# Changing a minibinder against a Flavobacterium sigma factor sensor

The target is a sensor of an ECF-type sigma factor from Flavobacterium sp., or possibly one domain of that protein.

Target sequence: MEKIKAMKVAFITNELALTPDESAKFWPLYNDFETKQKTLRREMASSYKNRRQSGPMENLSEKDAAVALAKMEENEEQMHQLRRKFVADLRNVLPPAKILKLKKAEEDFNKKLLQQYREKARRR

The binder is a two-helix miniprotein of 63 residues.

Starting sequence: DSEEELERQISLAEKLEEAAEEFIEFLAESDSEESDEILEILEDIIEIFWDEIYDLFDIFFSE

Backbone model:
């Protein structure tokens, strides 16, 4: 089991003050969204790695450059639509105020992890 | 080792977030849809770094 995921679940549940009913509906949606996002991000990172191995970008033909650009645009459009669907789904589960707080809560969680890492590393 | 890689990824993610904030300020006077698309791309790149950071944190905090 991922320890970081368990910490994130506890942190965000507390930060958004999710009720038991909200939490039971929110977390399946959030987890599904994150899984799909990670899949797309992995594909995007793989595309970048493949282009590096094929040579510098400035050596691409105009045709190959057009294909690469179209792929990048497709990936970003897919991510955009995924995010829009997630927010639309959340509107059925959370009041808008809690939806707005989610981005800040995610950022605050990341800051907390960095703080814990630095405190643990400093004690070494 | 994994601690060096973790610190490197954290440093890169922090620098990218600072650059994104400066870029947002630069674009704040723009009403174009292109600046919105650029910001989304920057966010996606930052999230790729956080995916790596989370994986490394799981290893580090499993100790």
């Amino acid at each position: 089991m991922e320890k970081i995921k368990a910490m994130k679940v506890a942190f965000i549940t507390n930060e958004l003050a999710l009720t038991p009913d909200e939490s039971a509906k929110f977390w399946p949606l959030y987890n599904d969204f994150e899984t799909k996002q990670k899949t797309l991000r992995r594909e995007m990172a793989s595309s970048y790695k493949n282009r590096r191995q094929s040579g510098p970008m400035e050596n691409l033909s105009e045709k190959d450059a057009a294909v690469a650009l179209a792929k990048m645009e497709e990936n970003e459009e897919q991510m955009h639509q995924l995010r829009r669907k997630f927010v639309a789904d959340l509107r059925n589960v959370l009041p808008p105020a809690k939806i707005l707080k989610l981005k800040k809560a995610e950022e605050d969680f990341n800051k907390k992890l960095l703080q814990q890492y630095r405190e643990k590393a400093r004690r070494r | 080792d994994s601690e060096e890689e973790l610190e490197r990824q954290i440093s890169l993610a922090e620098k990218l977030e600072e650059a994104a904030e400066e870029f947002i300020e630069f674009l704040a006077e723009s009403d174009s849809e292109e600046s919105d698309e650029i910001l989304e791309i920057l966010e996606d790149i930052i999230e790729i770094f956080w995916d790596e950071i989370y994986d490394l944190f799981d290893i580090f905090f499993s100790e």

The site is mostly helical. One end combines the target's N-terminal residues with its C-terminal helix, including I4, N110, L113, L114 and Y117. The other is rich in charges, including the target's R41, E76, E77 and R83. The binder lays its second helix along both regions, with its first helix beside the target's Y117.

All structures and binding outcomes here come from prediction, with nothing measured. Headings give binder positions, and each design is compared with the parent, the best design up to that point.

## D to H at position 58, F to Q at 60, F to E at 61

The predicted effect is negative. In the parent, binder D58 hydrogen-bonds to the backbone of target K3 and I4, while the two phenylalanines lie against target Y117 and K120. Removing the carboxylate and both rings plausibly weakens this end, but the new design cannot be placed reliably.

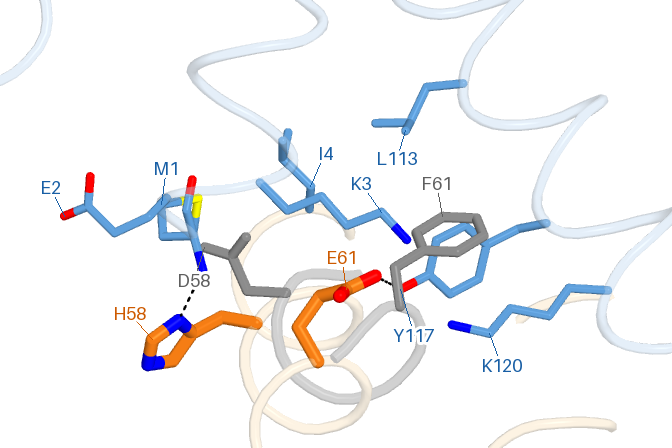
F to E at 61 and D to H at 58 near target K3, I4 and Y117, with old side chains gray, new ones orange and target residues blue. Dashes in these pictures mark polar contacts in a single prediction; some don't hold up in repeat predictions, and the text doesn't count them.

## E to Q at position 43, I to V at 48, Y to W at 54, E to D at 63

These changes are predicted to impair binding, and the docking becomes uncertain. The parent's E43 pairs with target K103, its I48 rests on target R41, and its E63 only grazes the target. Binder Y54 sits among target I4, F109 and L113 and hydrogen-bonds to N110. Tryptophan may fit there poorly, though no single change can be blamed.

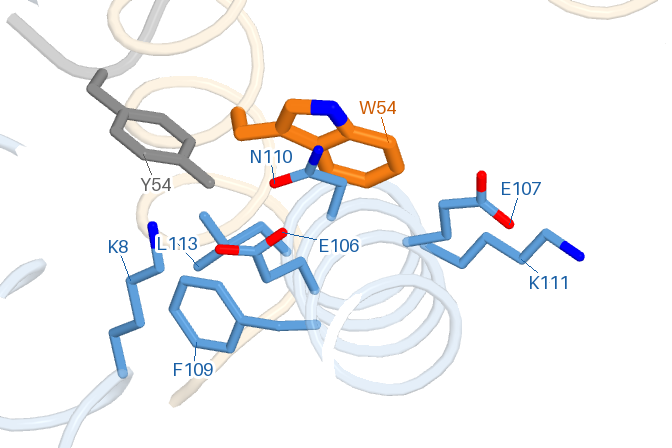
Y to W at 54, overlaid on the parent's pose, near target F109, N110 and L113.

## D to S at position 44, Y to K at 54

The predicted effect is negative, with no dependable pose. Serine cannot keep binder D44's salt bridge to target R83, and lysine replaces a ring with a charged chain in largely hydrophobic surroundings. Either could be costly.

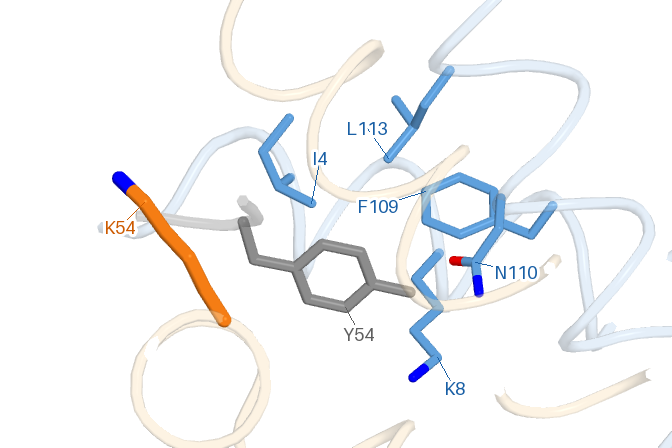
Y to K at 54, overlaid on the parent's pose, near target I4, F109 and L113.

## D to H at position 51, D to L at 58, F to R at 61

Binding is predicted to suffer, and the binder's placement is unresolved. The changes remove the acid that pairs with target R41 and the one that holds the target's N-terminal backbone. The new arginine may also be unwelcome near target K3 and K120.

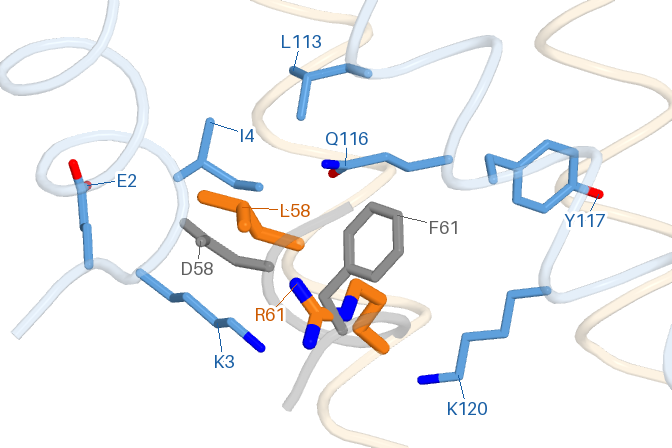
F to R at 61 and D to L at 58, overlaid on the parent's pose, near target K3, I4 and K120.

## D to E at position 58

This single change is predicted to improve binding. The aspartate hydrogen-bonds to the backbone of target K3 and I4 but sits close to the like-charged E2. Glutamate extends the bonding to the backbone of M1 and E2, and the close charge pairing disappears. Its extra methylene probably positions the carboxylate better, although binder Y54 loses contact with target I4. This design becomes the parent.

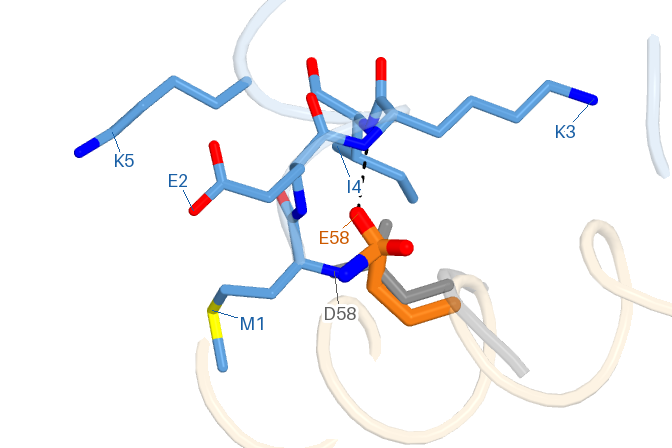
D to E at 58 beside target M1, E2, K3 and I4.

## E to Q at position 3, E to D at 7

The predicted effect is negative, and no trustworthy pose emerges. In the parent, binder E3 only brushes target Y117, whereas binder E7 lies against it and makes a hydrogen bond. The shorter aspartate might reach less easily.

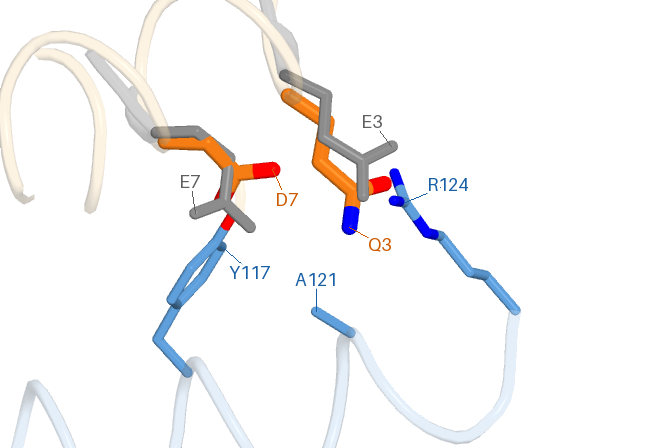
E to Q at 3 and E to D at 7 near target Y117, A121 and R124.

## E to Q at position 3, E to D at 7, A to L at 13

Here the predicted effect is positive, and all three changes carry forward. Binder Q3 lies against target Y117 and A121, with a backbone hydrogen bond to Y117. Binder D7 keeps its predecessor's hydrogen bond but packs less, and binder F60 gains contact with target R124.

Only the leucine separates this design from the previous one, yet neither residue at 13 touches the target consistently. It may steady the binder's own helices; the contacts do not explain the reversal.

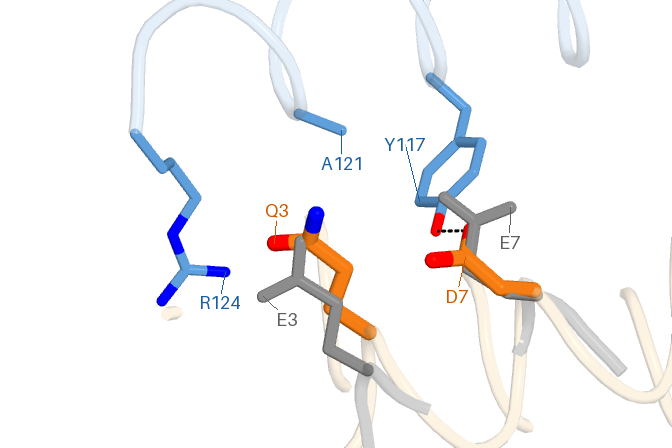
E to Q at 3 and E to D at 7 beside target Y117, A121 and R124.

## E to R at position 37, E to K at 47

The pair is predicted to improve binding and is kept. Binder position 37, previously without a lasting contact, now forms a salt bridge with target E77 and rests on H80. Binder K47 gives up salt bridges to target R41 and R83 and puts a positive charge near R41, while binder E40 picks up R83. The new pairings may outweigh those losses, so the lysine need not be helpful itself.

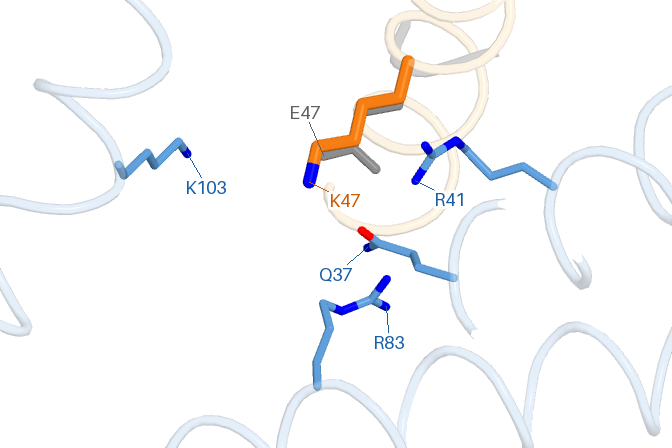
E to K at 47 near target Q37, R41 and R83.

## R to H at position 37, I to Y at 45, K to R at 47, F to I at 60

The predicted effect is strongly negative. Binder R47 gains salt bridges to target E34 and E106, and binder Y45 still touches target M44. However, binder H37 loses target E77 and H80, and binder I60 barely reaches Y117, where phenylalanine also covered K120, A121 and R124. New salt bridges apparently cannot offset losses at both ends of the site.

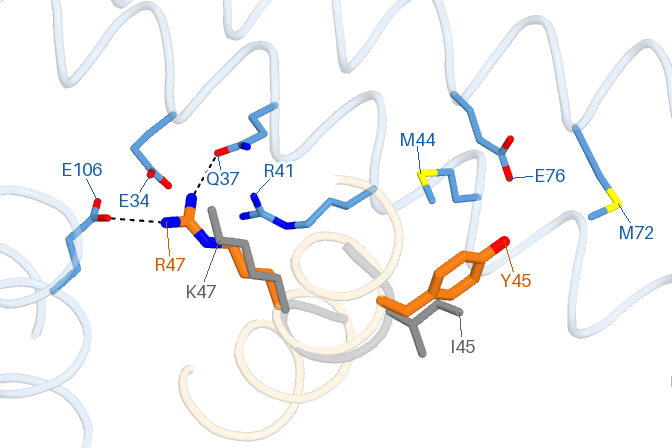
K to R at 47 and I to Y at 45 near target E34, R41, M44 and E106.

## W to S at position 50, Y to S at 54

These changes are predicted to impair binding severely, leaving no credible pose. The parent's W50 covers target N110 and L114, and its Y54 covers I4, F109, N110 and L113. Serines are too small to replace those rings, which likely form the interface's core.

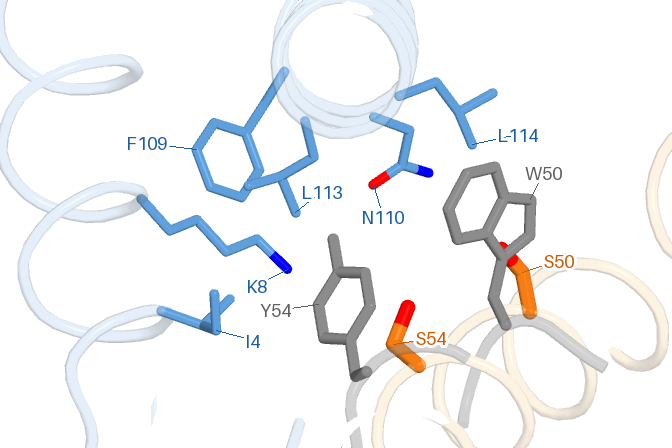
Y to S at 54 and W to S at 50, overlaid on the parent's pose, near target F109, N110, L113 and L114.

## D to R at position 36, I to V at 41, F to Y at 60, F to L at 61

The predicted effect is positive, giving a new parent. Binder V41 settles against target E76, which isoleucine only grazed. Binder L61 trades broader packing for contact and a backbone hydrogen bond with target K3, and binder Y60 retains only Y117. Position 36 stays clear of the target, though arginine there makes this acidic binder less negative. These contacts offer no clear reason for the gain.

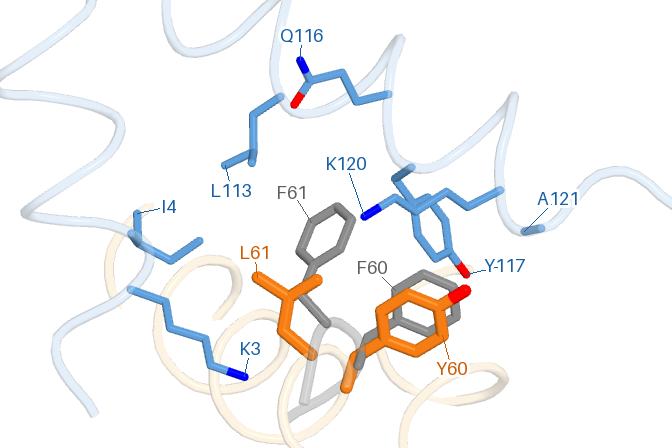
F to L at 61 and F to Y at 60 near target K3, Y117 and K120.

## E to Q at position 43, I to V at 48

Predicted binding is essentially unchanged, so the parent stays. Binder Q43 loses the salt bridge to target K103. Binder V48 keeps target R41 but lets go of M44, A45 and Y48, while binder Y54 gains F109. The lost contacts seem dispensable here, which suggests that the earlier design containing these changes suffered from its changes at 54 or 63.

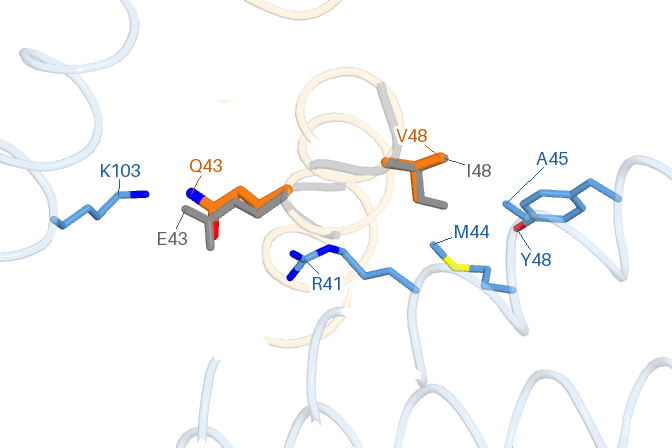
I to V at 48 and E to Q at 43 near target R41, M44, A45 and K103.

## R to Q at position 37, Y to T at 54, E to N at 58, Y to S at 60

A large negative effect is predicted. Binder Q37 loses target E77 and H80, and binder T54 loses N110 and L113. Binder N58 still touches target I4 but makes no backbone hydrogen bonds, and binder S60 leaves Y117. With charges and rings removed together, the cost cannot be apportioned.

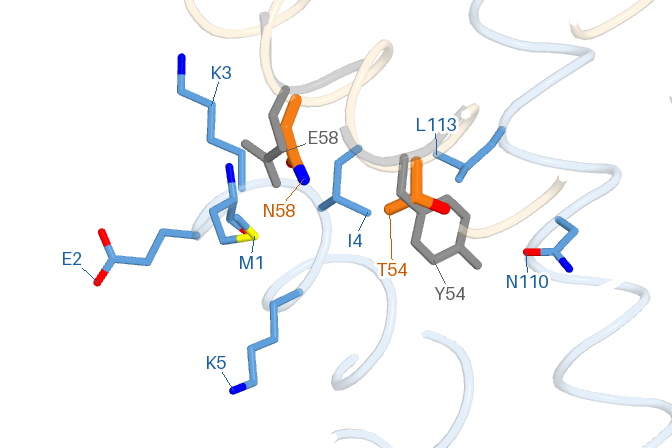
E to N at 58 and Y to T at 54 near target K3, I4, N110 and L113.

## D to N at position 44, E to D at 58, L to F at 61

The predicted effect is about neutral, and the changes are dropped. Binder D44 and E40 both lose their salt bridges to target R83 as 44 becomes asparagine. Binder D58 keeps the backbone bonds to target K3 and I4 but packs less. Binder F61 spreads over target K3, I4, Y117 and K120, perhaps compensating.

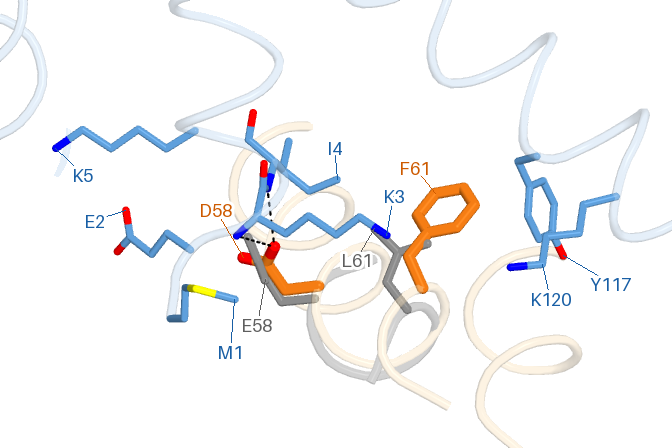
E to D at 58 and L to F at 61 near target K3, I4, Y117 and K120.

## I to L at position 45, I to W at 48

This design is predicted to impair binding. Binder L45 loses target Y48. Despite its size, binder W48 touches only target A45, whereas isoleucine also met R41, M44 and Y48. Binder R37 loses its partners too, so the bulky ring may displace the helix.

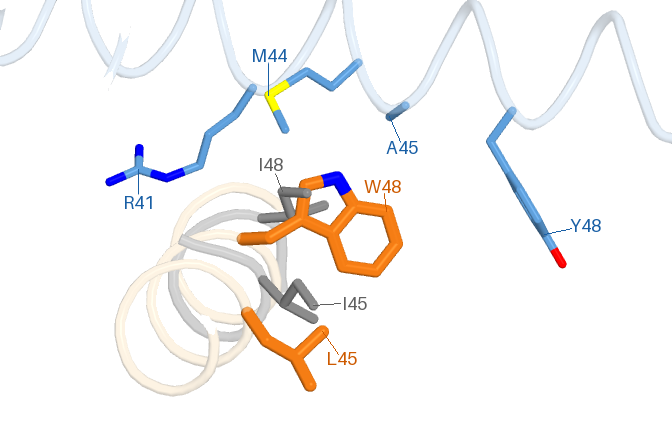
I to W at 48 and I to L at 45 near target R41, M44, A45 and Y48.

## Q to R at position 3, F to L at 57

The predicted effect is negative. Binder R3 loses the packing and backbone bond with target Y117 and approaches the like-charged R124. Binder L57 keeps target L113 and Y117 but loses I4 and L114, suggesting that leucine underfills this hydrophobic patch. Either change could be responsible.

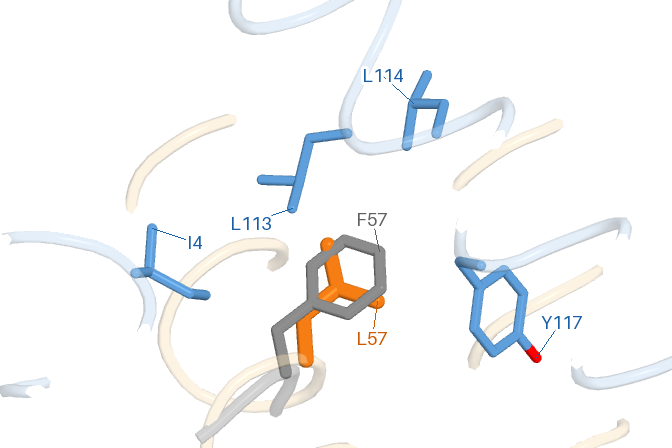
F to L at 57 among target I4, L113, L114 and Y117.

## K to Q at position 47, D to E at 51

Together these are predicted to impair binding. Binder Q47 still lies against target R41, now without a competing charge, and binder E51 preserves the R41 salt bridge and the K38 contact. Elsewhere, binder R37 loses target H80 and binder I48 loses M44, but other contacts form, so the decline has no obvious explanation.

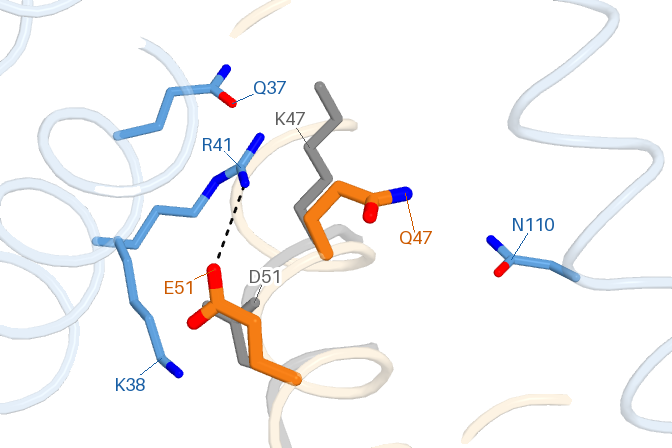
D to E at 51 and K to Q at 47 near target K38 and R41.

## V to R at position 41, Y to F at 60

The predicted effect is positive, and both changes are kept. Where valine touched only target E76, the binder's arginine also lies along M44 and hydrogen-bonds to N75 and the backbone of M72. Binder F60 extends from target Y117 to K120, A121 and R124, making a backbone bond to R124, which also pairs with binder E63. These gains at both ends plausibly outweigh the small losses at binder F57 and L61.

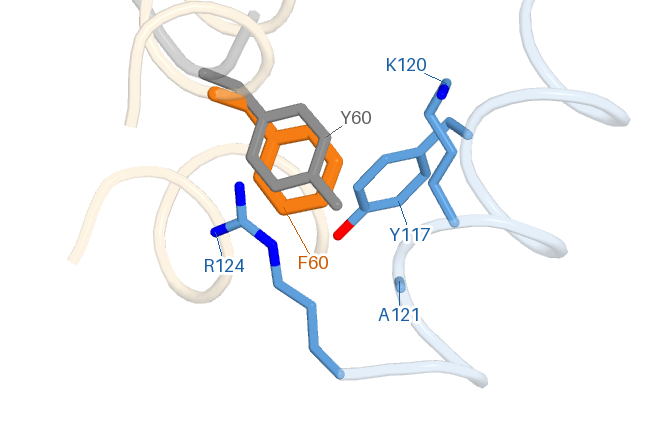
Y to F at 60 near target Y117, K120, A121 and R124.

## The resulting design

This last design is the best overall, with a confidently modelled interface and much better predicted binding than the start. It carries Q3, D7, L13, R36, R37, R41, K47, E58 and L61 as changes, with position 60 back to phenylalanine.

Final sequence: DSQEELDRQISLLEKLEEAAEEFIEFLAESDSEESRRILERLEDIIKIFWDEIYDLFEIFLSE

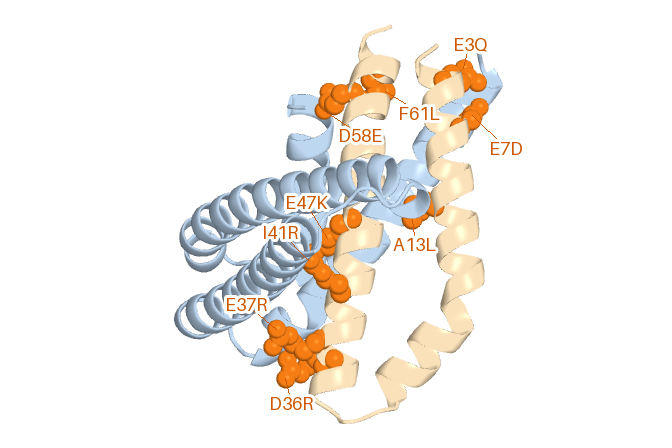
The final complex, with the target pale blue, the binder pale orange and side chains that differ from the start as orange spheres.

## What this target wants from a binder

The predictions favor an aromatic core at binder W50, Y54 and F57, covering target I4, N110, L113 and L114. Every design that replaces one of these fares worse, though always alongside other changes. An aromatic at 60 and a hydrophobic residue at 61 continue that surface toward target Y117 and K120, with the first helix also meeting Y117.

At binder position 58 they favor an acid for the target's N-terminal backbone, preferably glutamate. Toward the other end they favor arginines at binder 37 and 41, near target E76 and E77. Binder D51 pairs with target R41, and binder E40 and D44 with R83, although the R83 bridges, like the one from binder E43, can be lost without a net predicted cost in some combinations.

They argue against small polar residues in the aromatic core, removing the acid at 58, and probably a bulky ring at 48.